# Minibinder mutations against a Proteiniclasticum flavodoxin-like domain

An isoleucine on a short hydrophobic helix marked this site on the flavodoxin-like domain-containing protein from Proteiniclasticum. Loops bearing lysines, arginines and asparagines lay around it. All structures and binding effects described here came from prediction, and none was measured in a laboratory.

Target sequence: MNTVIVYYSHSNNTRTAAELLGSNLNVKVVELKEVKKGNVIQALLRRCSKLQDDPWKEIEEAKLVYLMYPIWAGHSVPAMNAFVSSPKAKFQGKEVIIVTFMASPEESSSSKAQDHISNFVRKSGGVVRSTYAIQGGSMNVFIGDEKIKERMDKVRWDEL

Starting minibinder, 86 residues: NSFDFSPEQMRALIRELERLAARVEAGQIGGEEALKAVVRAFVSGAGPEAARRASARASRFRSSESPREVLKAIRQIMEQLREELQ

Mutations were always in the binder, and each mutant was made from and compared with the parent, the best design up to that point.

## Phe61Met

Phe61Met seemed to help predicted binding and was carried forward. In a binder loop, Phe61 had rested against target Leu45, whereas the methionine only grazed it. A flexible hydrophobic chain may have fitted this edge more easily than a rigid ring, but the contacts did not explain the gain.

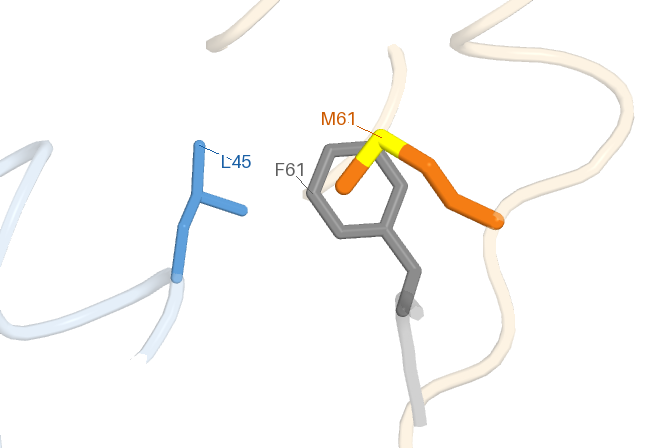
Phe61Met beside target Leu45, with the old side chain gray, the new one orange and target residues blue. Throughout, dashed lines are the polar contacts of just the one model drawn; a bond that most other predictions lack is treated as absent in the text.

## Asn1Gln

As modelled, Asn1Gln impaired binding, and the parent stayed. The terminal asparagine had brushed target Lys36, and the longer glutamine brushed Lys37 too. Elsewhere, binder Met61 settled against target Leu45, while binder Gln80 lost its packing with target Val40, which may have been the greater cost.

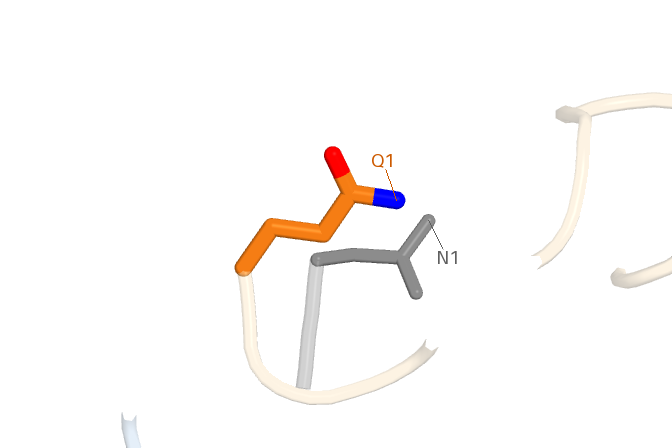
Asn1Gln, with no target residue near enough to draw.

## Gln76His

With Gln76His, predicted binding went down sharply, so it was dropped. Gln76, in helix 4, had lain against target Val40 and hydrogen-bonded to the backbone of target Ala73. Histidine kept both interactions and also reached target Trp72 and Met139. Extra contact thus brought no benefit, perhaps because the ring fitted less comfortably than a slender amide.

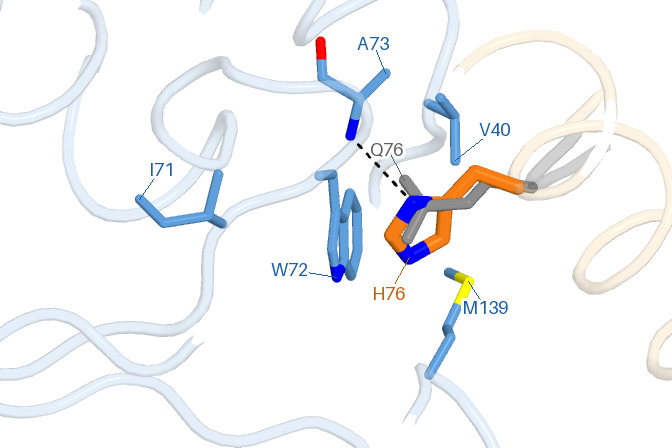
Gln76His among target Val40, Ile71, Trp72, Ala73 and Met139.

## Phe3Leu, Glu69Gln and Ala73Val

The computed outcome of Phe3Leu, Glu69Gln and Ala73Val was a large loss, and none was kept. The mutant could not be placed reliably on the target. In the parent, loop residue Phe3 had touched target Asn39; in helix 4, Glu69 had lacked a steady partner and binder Ala73 had met the target's own Ala73. Valine might have crowded that close approach, but the three effects could not be separated.

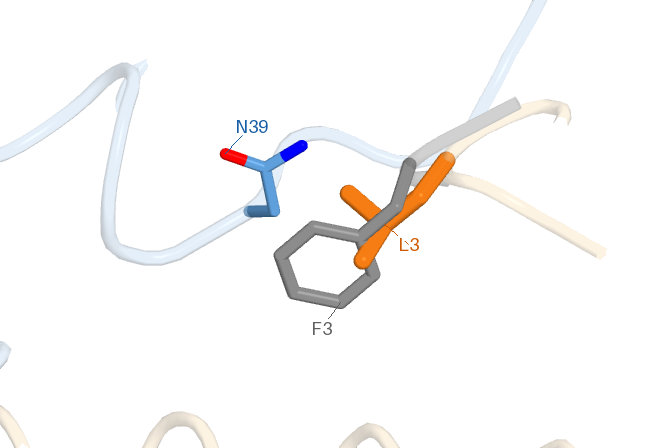
Phe3Leu beside target Asn39.

## Ser2Gly, Val39Ile and Phe42Leu

The Ser2Gly, Val39Ile and Phe42Leu mutant was predicted to bind far worse than the parent and was discarded. Its position on the target was uncertain. Ser2 had lain against target Lys37, with a backbone hydrogen bond to target Asn39. In helix 2, binder Val39 had grazed target Leu45, and Phe42 had covered target Ile41. A looser terminus or the missing ring could each have contributed.

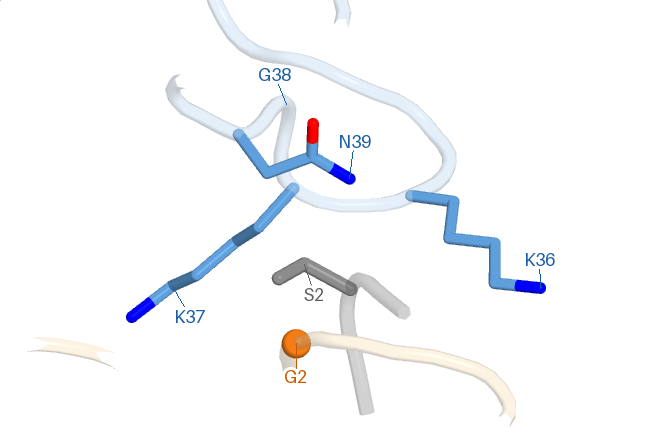
Ser2Gly beside target Lys36, Lys37, Gly38 and Asn39.

## Phe3Tyr, Leu35Ala and Gln80Leu

Between the parent and the Phe3Tyr, Leu35Ala and Gln80Leu mutant, the better predicted binder by far was the parent, which stayed. No dependable complex emerged. Phe3 had contacted target Asn39, and Leu35, in helix 2, target Leu44. Gln80, in helix 4, had hydrogen-bonded to the backbone of target Gly38 and Val40 while nestling among Asn39, Val40 and Met139. A leucine side chain cannot make those bonds, though the blame could not be assigned to it alone.

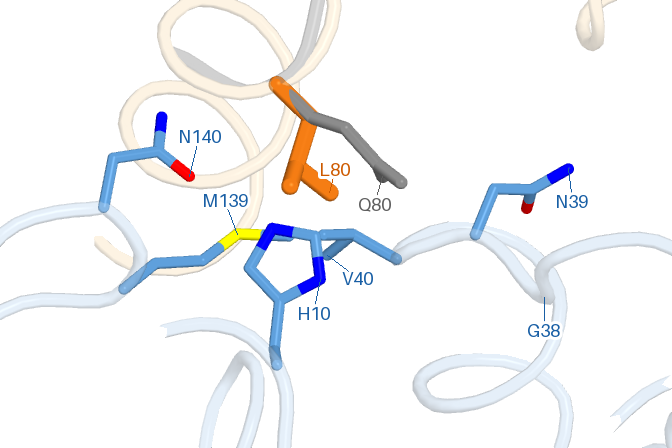
Gln80Leu, overlaid on the parent's pose, among target His10, Gly38, Asn39, Val40, Met139 and Asn140.

## Ser2Asp

Ser2Asp seemed to hurt predicted binding badly and was rejected. The serine's contacts with target Lys37 and Asn39 gave way to an unresolved binding mode. A negative charge might have been expected to suit the nearby target lysines. Aspartate may instead have disturbed the local backbone, but the cause remained unclear.

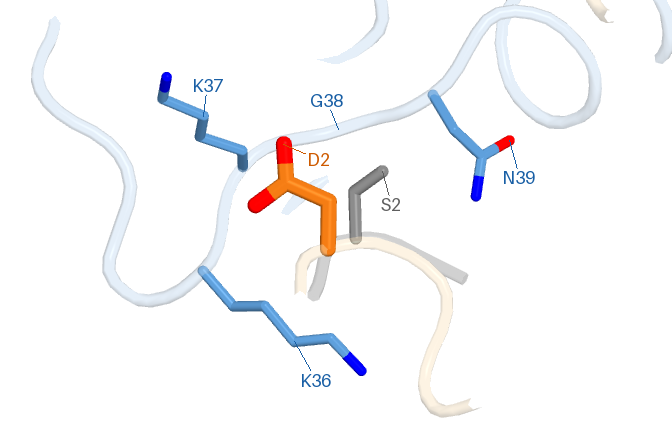
Ser2Asp, overlaid on the parent's pose, beside target Lys36, Lys37, Gly38 and Asn39.

## Ile77Ser

In the model, Ile77Ser weakened binding, and it was not kept. Ile77, in helix 4, had packed against target Val40 and Ile41, which the small, polar serine scarcely reached. Binder Ala73 and Glu79 also lost packing with target Ala73 and Asn140, respectively, although binder Met61 gained target Leu45. The loss suggested that this patch needed a hydrophobic cover.

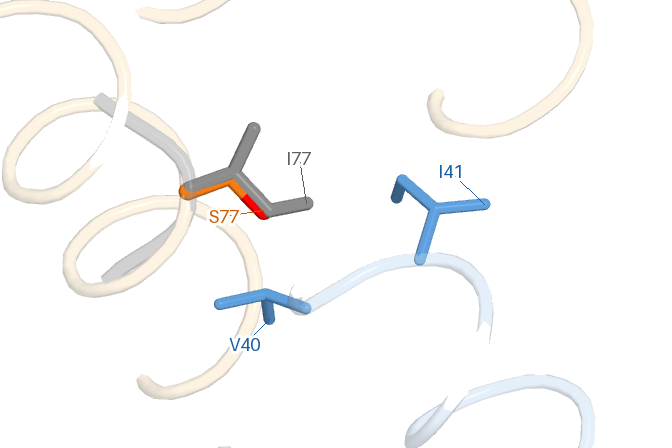
Ile77Ser facing target Val40 and Ile41.

## Gln80Asn

With Gln80Asn, predicted binding fell steeply, and the parent was retained. The mutant had no trustworthy placement. Asparagine offers the same amide on a chain one methylene shorter, so it probably could not reach the backbone of target Gly38 and Val40 as glutamine had.

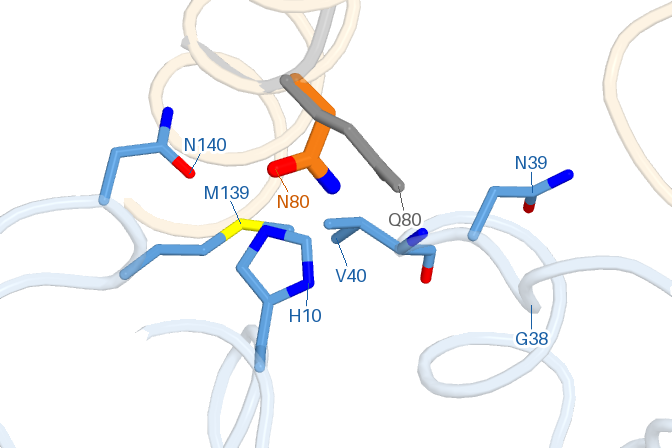
Gln80Asn, overlaid on the parent's pose, among target His10, Gly38, Asn39, Val40, Met139 and Asn140.

## Leu35Ala, Ser64Asn and Ile77Tyr

Leu35Ala, Ser64Asn and Ile77Tyr together brought a large predicted loss and were dropped. The model found no convincing complex. Loop residue Ser64 had lacked a lasting contact, but Leu35 had covered target Leu44, and Ile77 target Val40 and Ile41. Alanine may have left a gap, or tyrosine may have been too bulky; neither was tested alone.

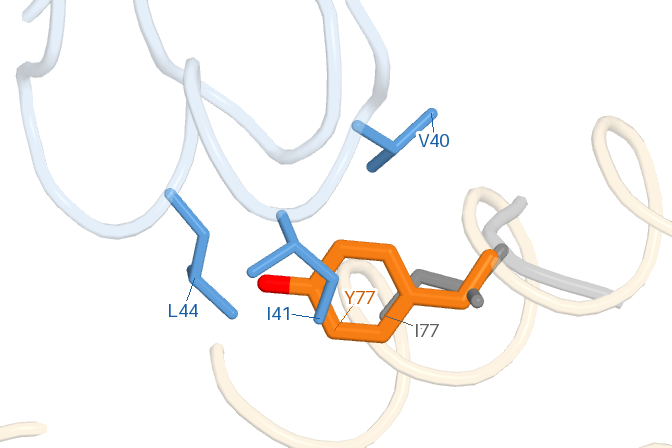
Ile77Tyr, overlaid on the parent's pose, near target Val40, Ile41 and Leu44.

## Leu13Phe

The Leu13Phe mutant was predicted to outperform the parent and replaced it. Leu13, in helix 1, had made no consistent target contact, whereas phenylalanine reached target Ile41. The larger side chain plausibly extended the hydrophobic surface around that residue.

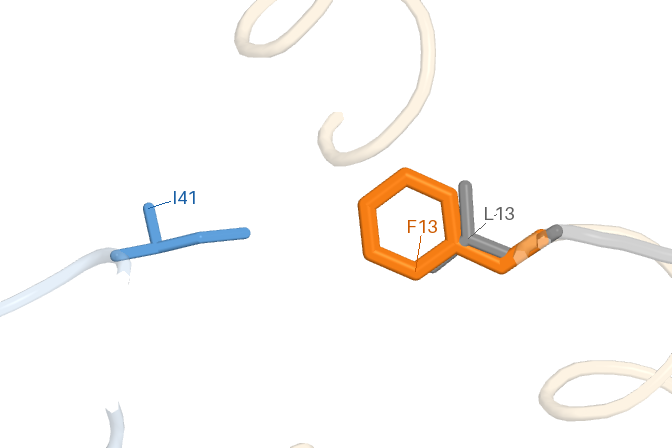
Leu13Phe beside target Ile41.

## Leu35Tyr, Gln76Lys and Glu83Arg

Of the parent and the Leu35Tyr, Gln76Lys and Glu83Arg mutant, the parent was by far the better predicted binder, and it stayed. The mutant's docking was unreliable. Leu35 had met target Leu44, Gln76 had bonded to the target Ala73 backbone, and Glu83, in helix 4, had hydrogen-bonded to target His10 and touched Asn140. Added bulk or added positive charge near an already basic site could have been responsible.

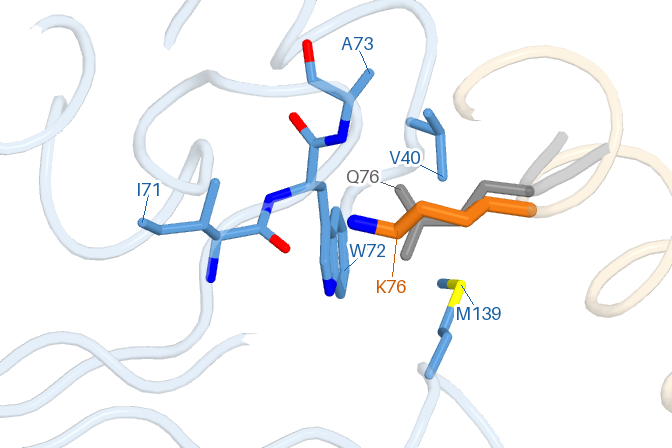
Gln76Lys, overlaid on the parent's pose, among target Val40, Ile71, Trp72, Ala73 and Met139.

## Met10Lys, Phe42Tyr and Gly47Pro

Met10Lys, Phe42Tyr and Gly47Pro seemed to help predicted binding, and all were carried forward. Tyr42 preserved the aromatic contact with target Ile41. Position 10, in helix 1, and position 47, in a loop, had no steady target contact before or after. Binder Ser2 gained packing with target Asn39 and binder Met61 with target Leu45, while binder Arg57 approached the like-charged target Arg46. Proline may have stiffened its loop, but no single mutation could be credited.

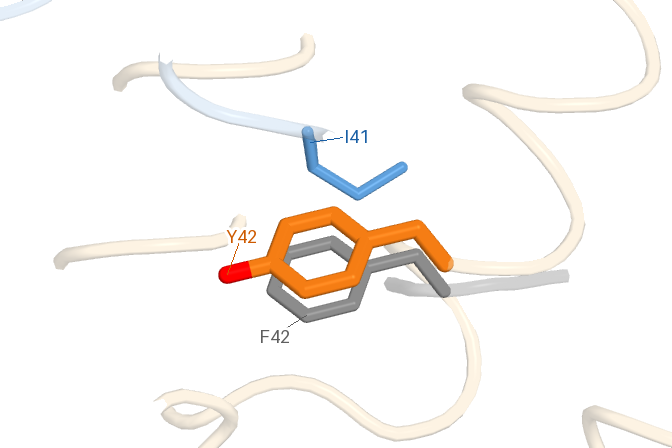
Phe42Tyr beside target Ile41.

## Lys72Ser

As modelled, Lys72Ser left binding essentially unaffected, so the parent stayed. Lys72, in helix 4, had only skimmed target Ser104 and Glu106, and serine engaged neither. Binder Glu79 also lost contact with target Met139. The lysine apparently contributed little despite the nearby acid.

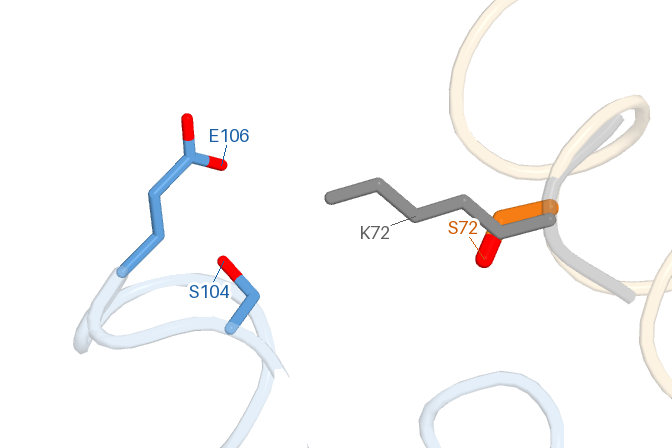
Lys72Ser near target Ser104 and Glu106.

## Phe5Leu

With Phe5Leu, predicted binding stayed about level, and it was not adopted. Neither side chain at this loop position engaged the target steadily. Binder Phe3 and Phe13 gained packing with target Ile41, while binder Glu79 lost contacts with target Met139 and Asn140. These shifts may have offset each other.

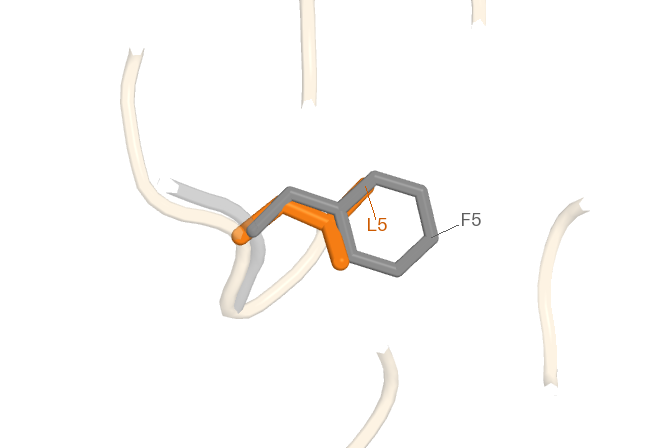
Phe5Leu, with no target residue within drawing range.

## Glu25Arg

Glu25Arg made no appreciable difference to computed binding, and the parent was kept. This helix 1 position had no persistent target partner with either charge, which probably explained the tolerance. Binder Arg57 traded proximity to target Arg46 for Arg47, and binder Glu79 lost its contact with target Met139 and its bond to the Asn140 backbone.

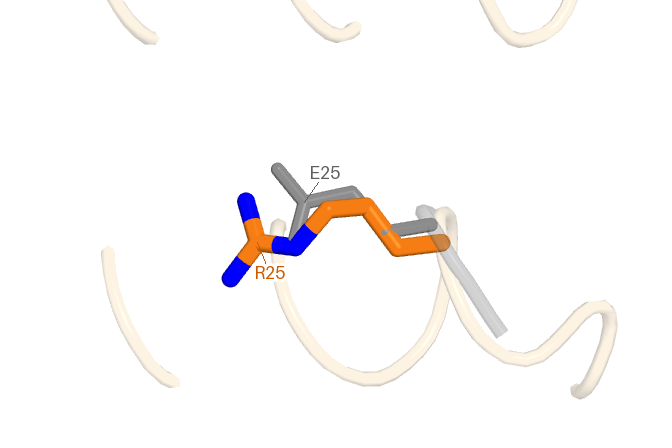
Glu25Arg, with no target residue close enough to show.

## Phe13Pro

The Phe13Pro mutant was predicted to perform far worse than the parent and was rejected. It yielded no credible complex. Phe13 had touched target Ile41 only lightly in this parent, and leucine had earlier served without steady contact. Proline, which lacks a backbone NH, therefore more likely did its damage by disrupting helix 1.

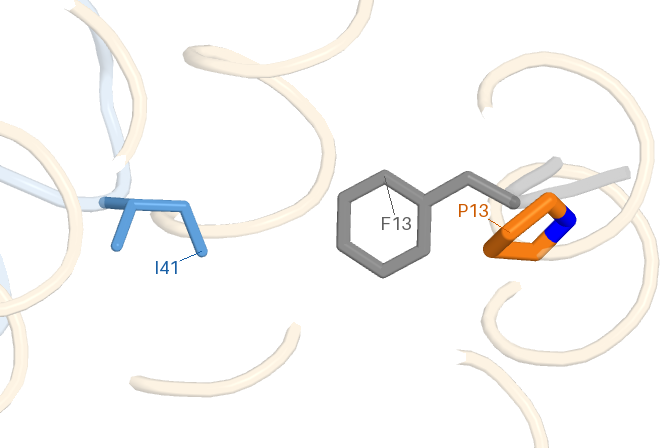
Phe13Pro, overlaid on the parent's pose, beside target Ile41.

## The resulting design

The best design combined Met10Lys, Leu13Phe, Phe42Tyr, Gly47Pro and Phe61Met. It was predicted to bind far better than the starting design, with a confidently modelled interface.

Final sequence: NSFDFSPEQKRAFIRELERLAARVEAGQIGGEEALKAVVRAYVSGAPPEAARRASARASRMRSSESPREVLKAIRQIMEQLREELQ

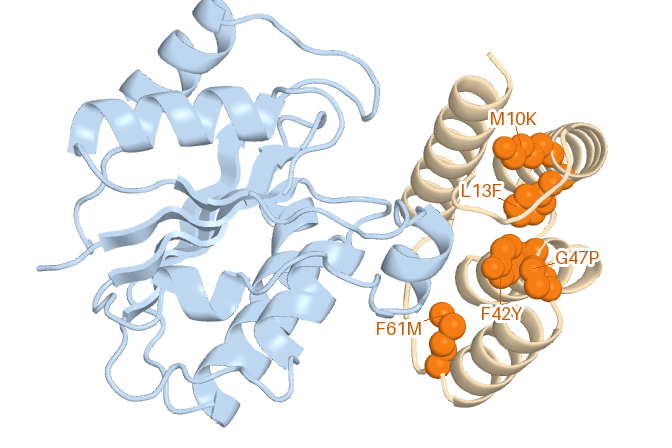
The final complex, with the target pale blue, the binder pale orange and side chains that differ from the start as orange spheres.

## What the target wants from a binder

The predictions favored hydrophobic cover for the target's exposed helix: binder Ile77 on Val40 and Ile41, an aromatic at binder 42 and phenylalanine at binder 13 near Ile41, and binder Met61 by Leu45. Binder Leu35 covered target Leu44, though it was never mutated alone.

They also favored glutamine at binder 76 and 80, each hydrogen-bonding to target backbone, and serine at binder 2 against the target's lysine-bearing loop. Binder acids lined the rim, with Asp4 pairing with target Lys36, Glu65 and Glu69 with target Lys112, and Glu83 with target His10, but their individual worth was not established.

Binder positions 5, 25 and 72 tolerated the substitutions tried. The predictions argued against shortening Gln80, histidine at 76, a small polar residue at 77, aspartate at 2, glutamine at 1 and proline within helix 1.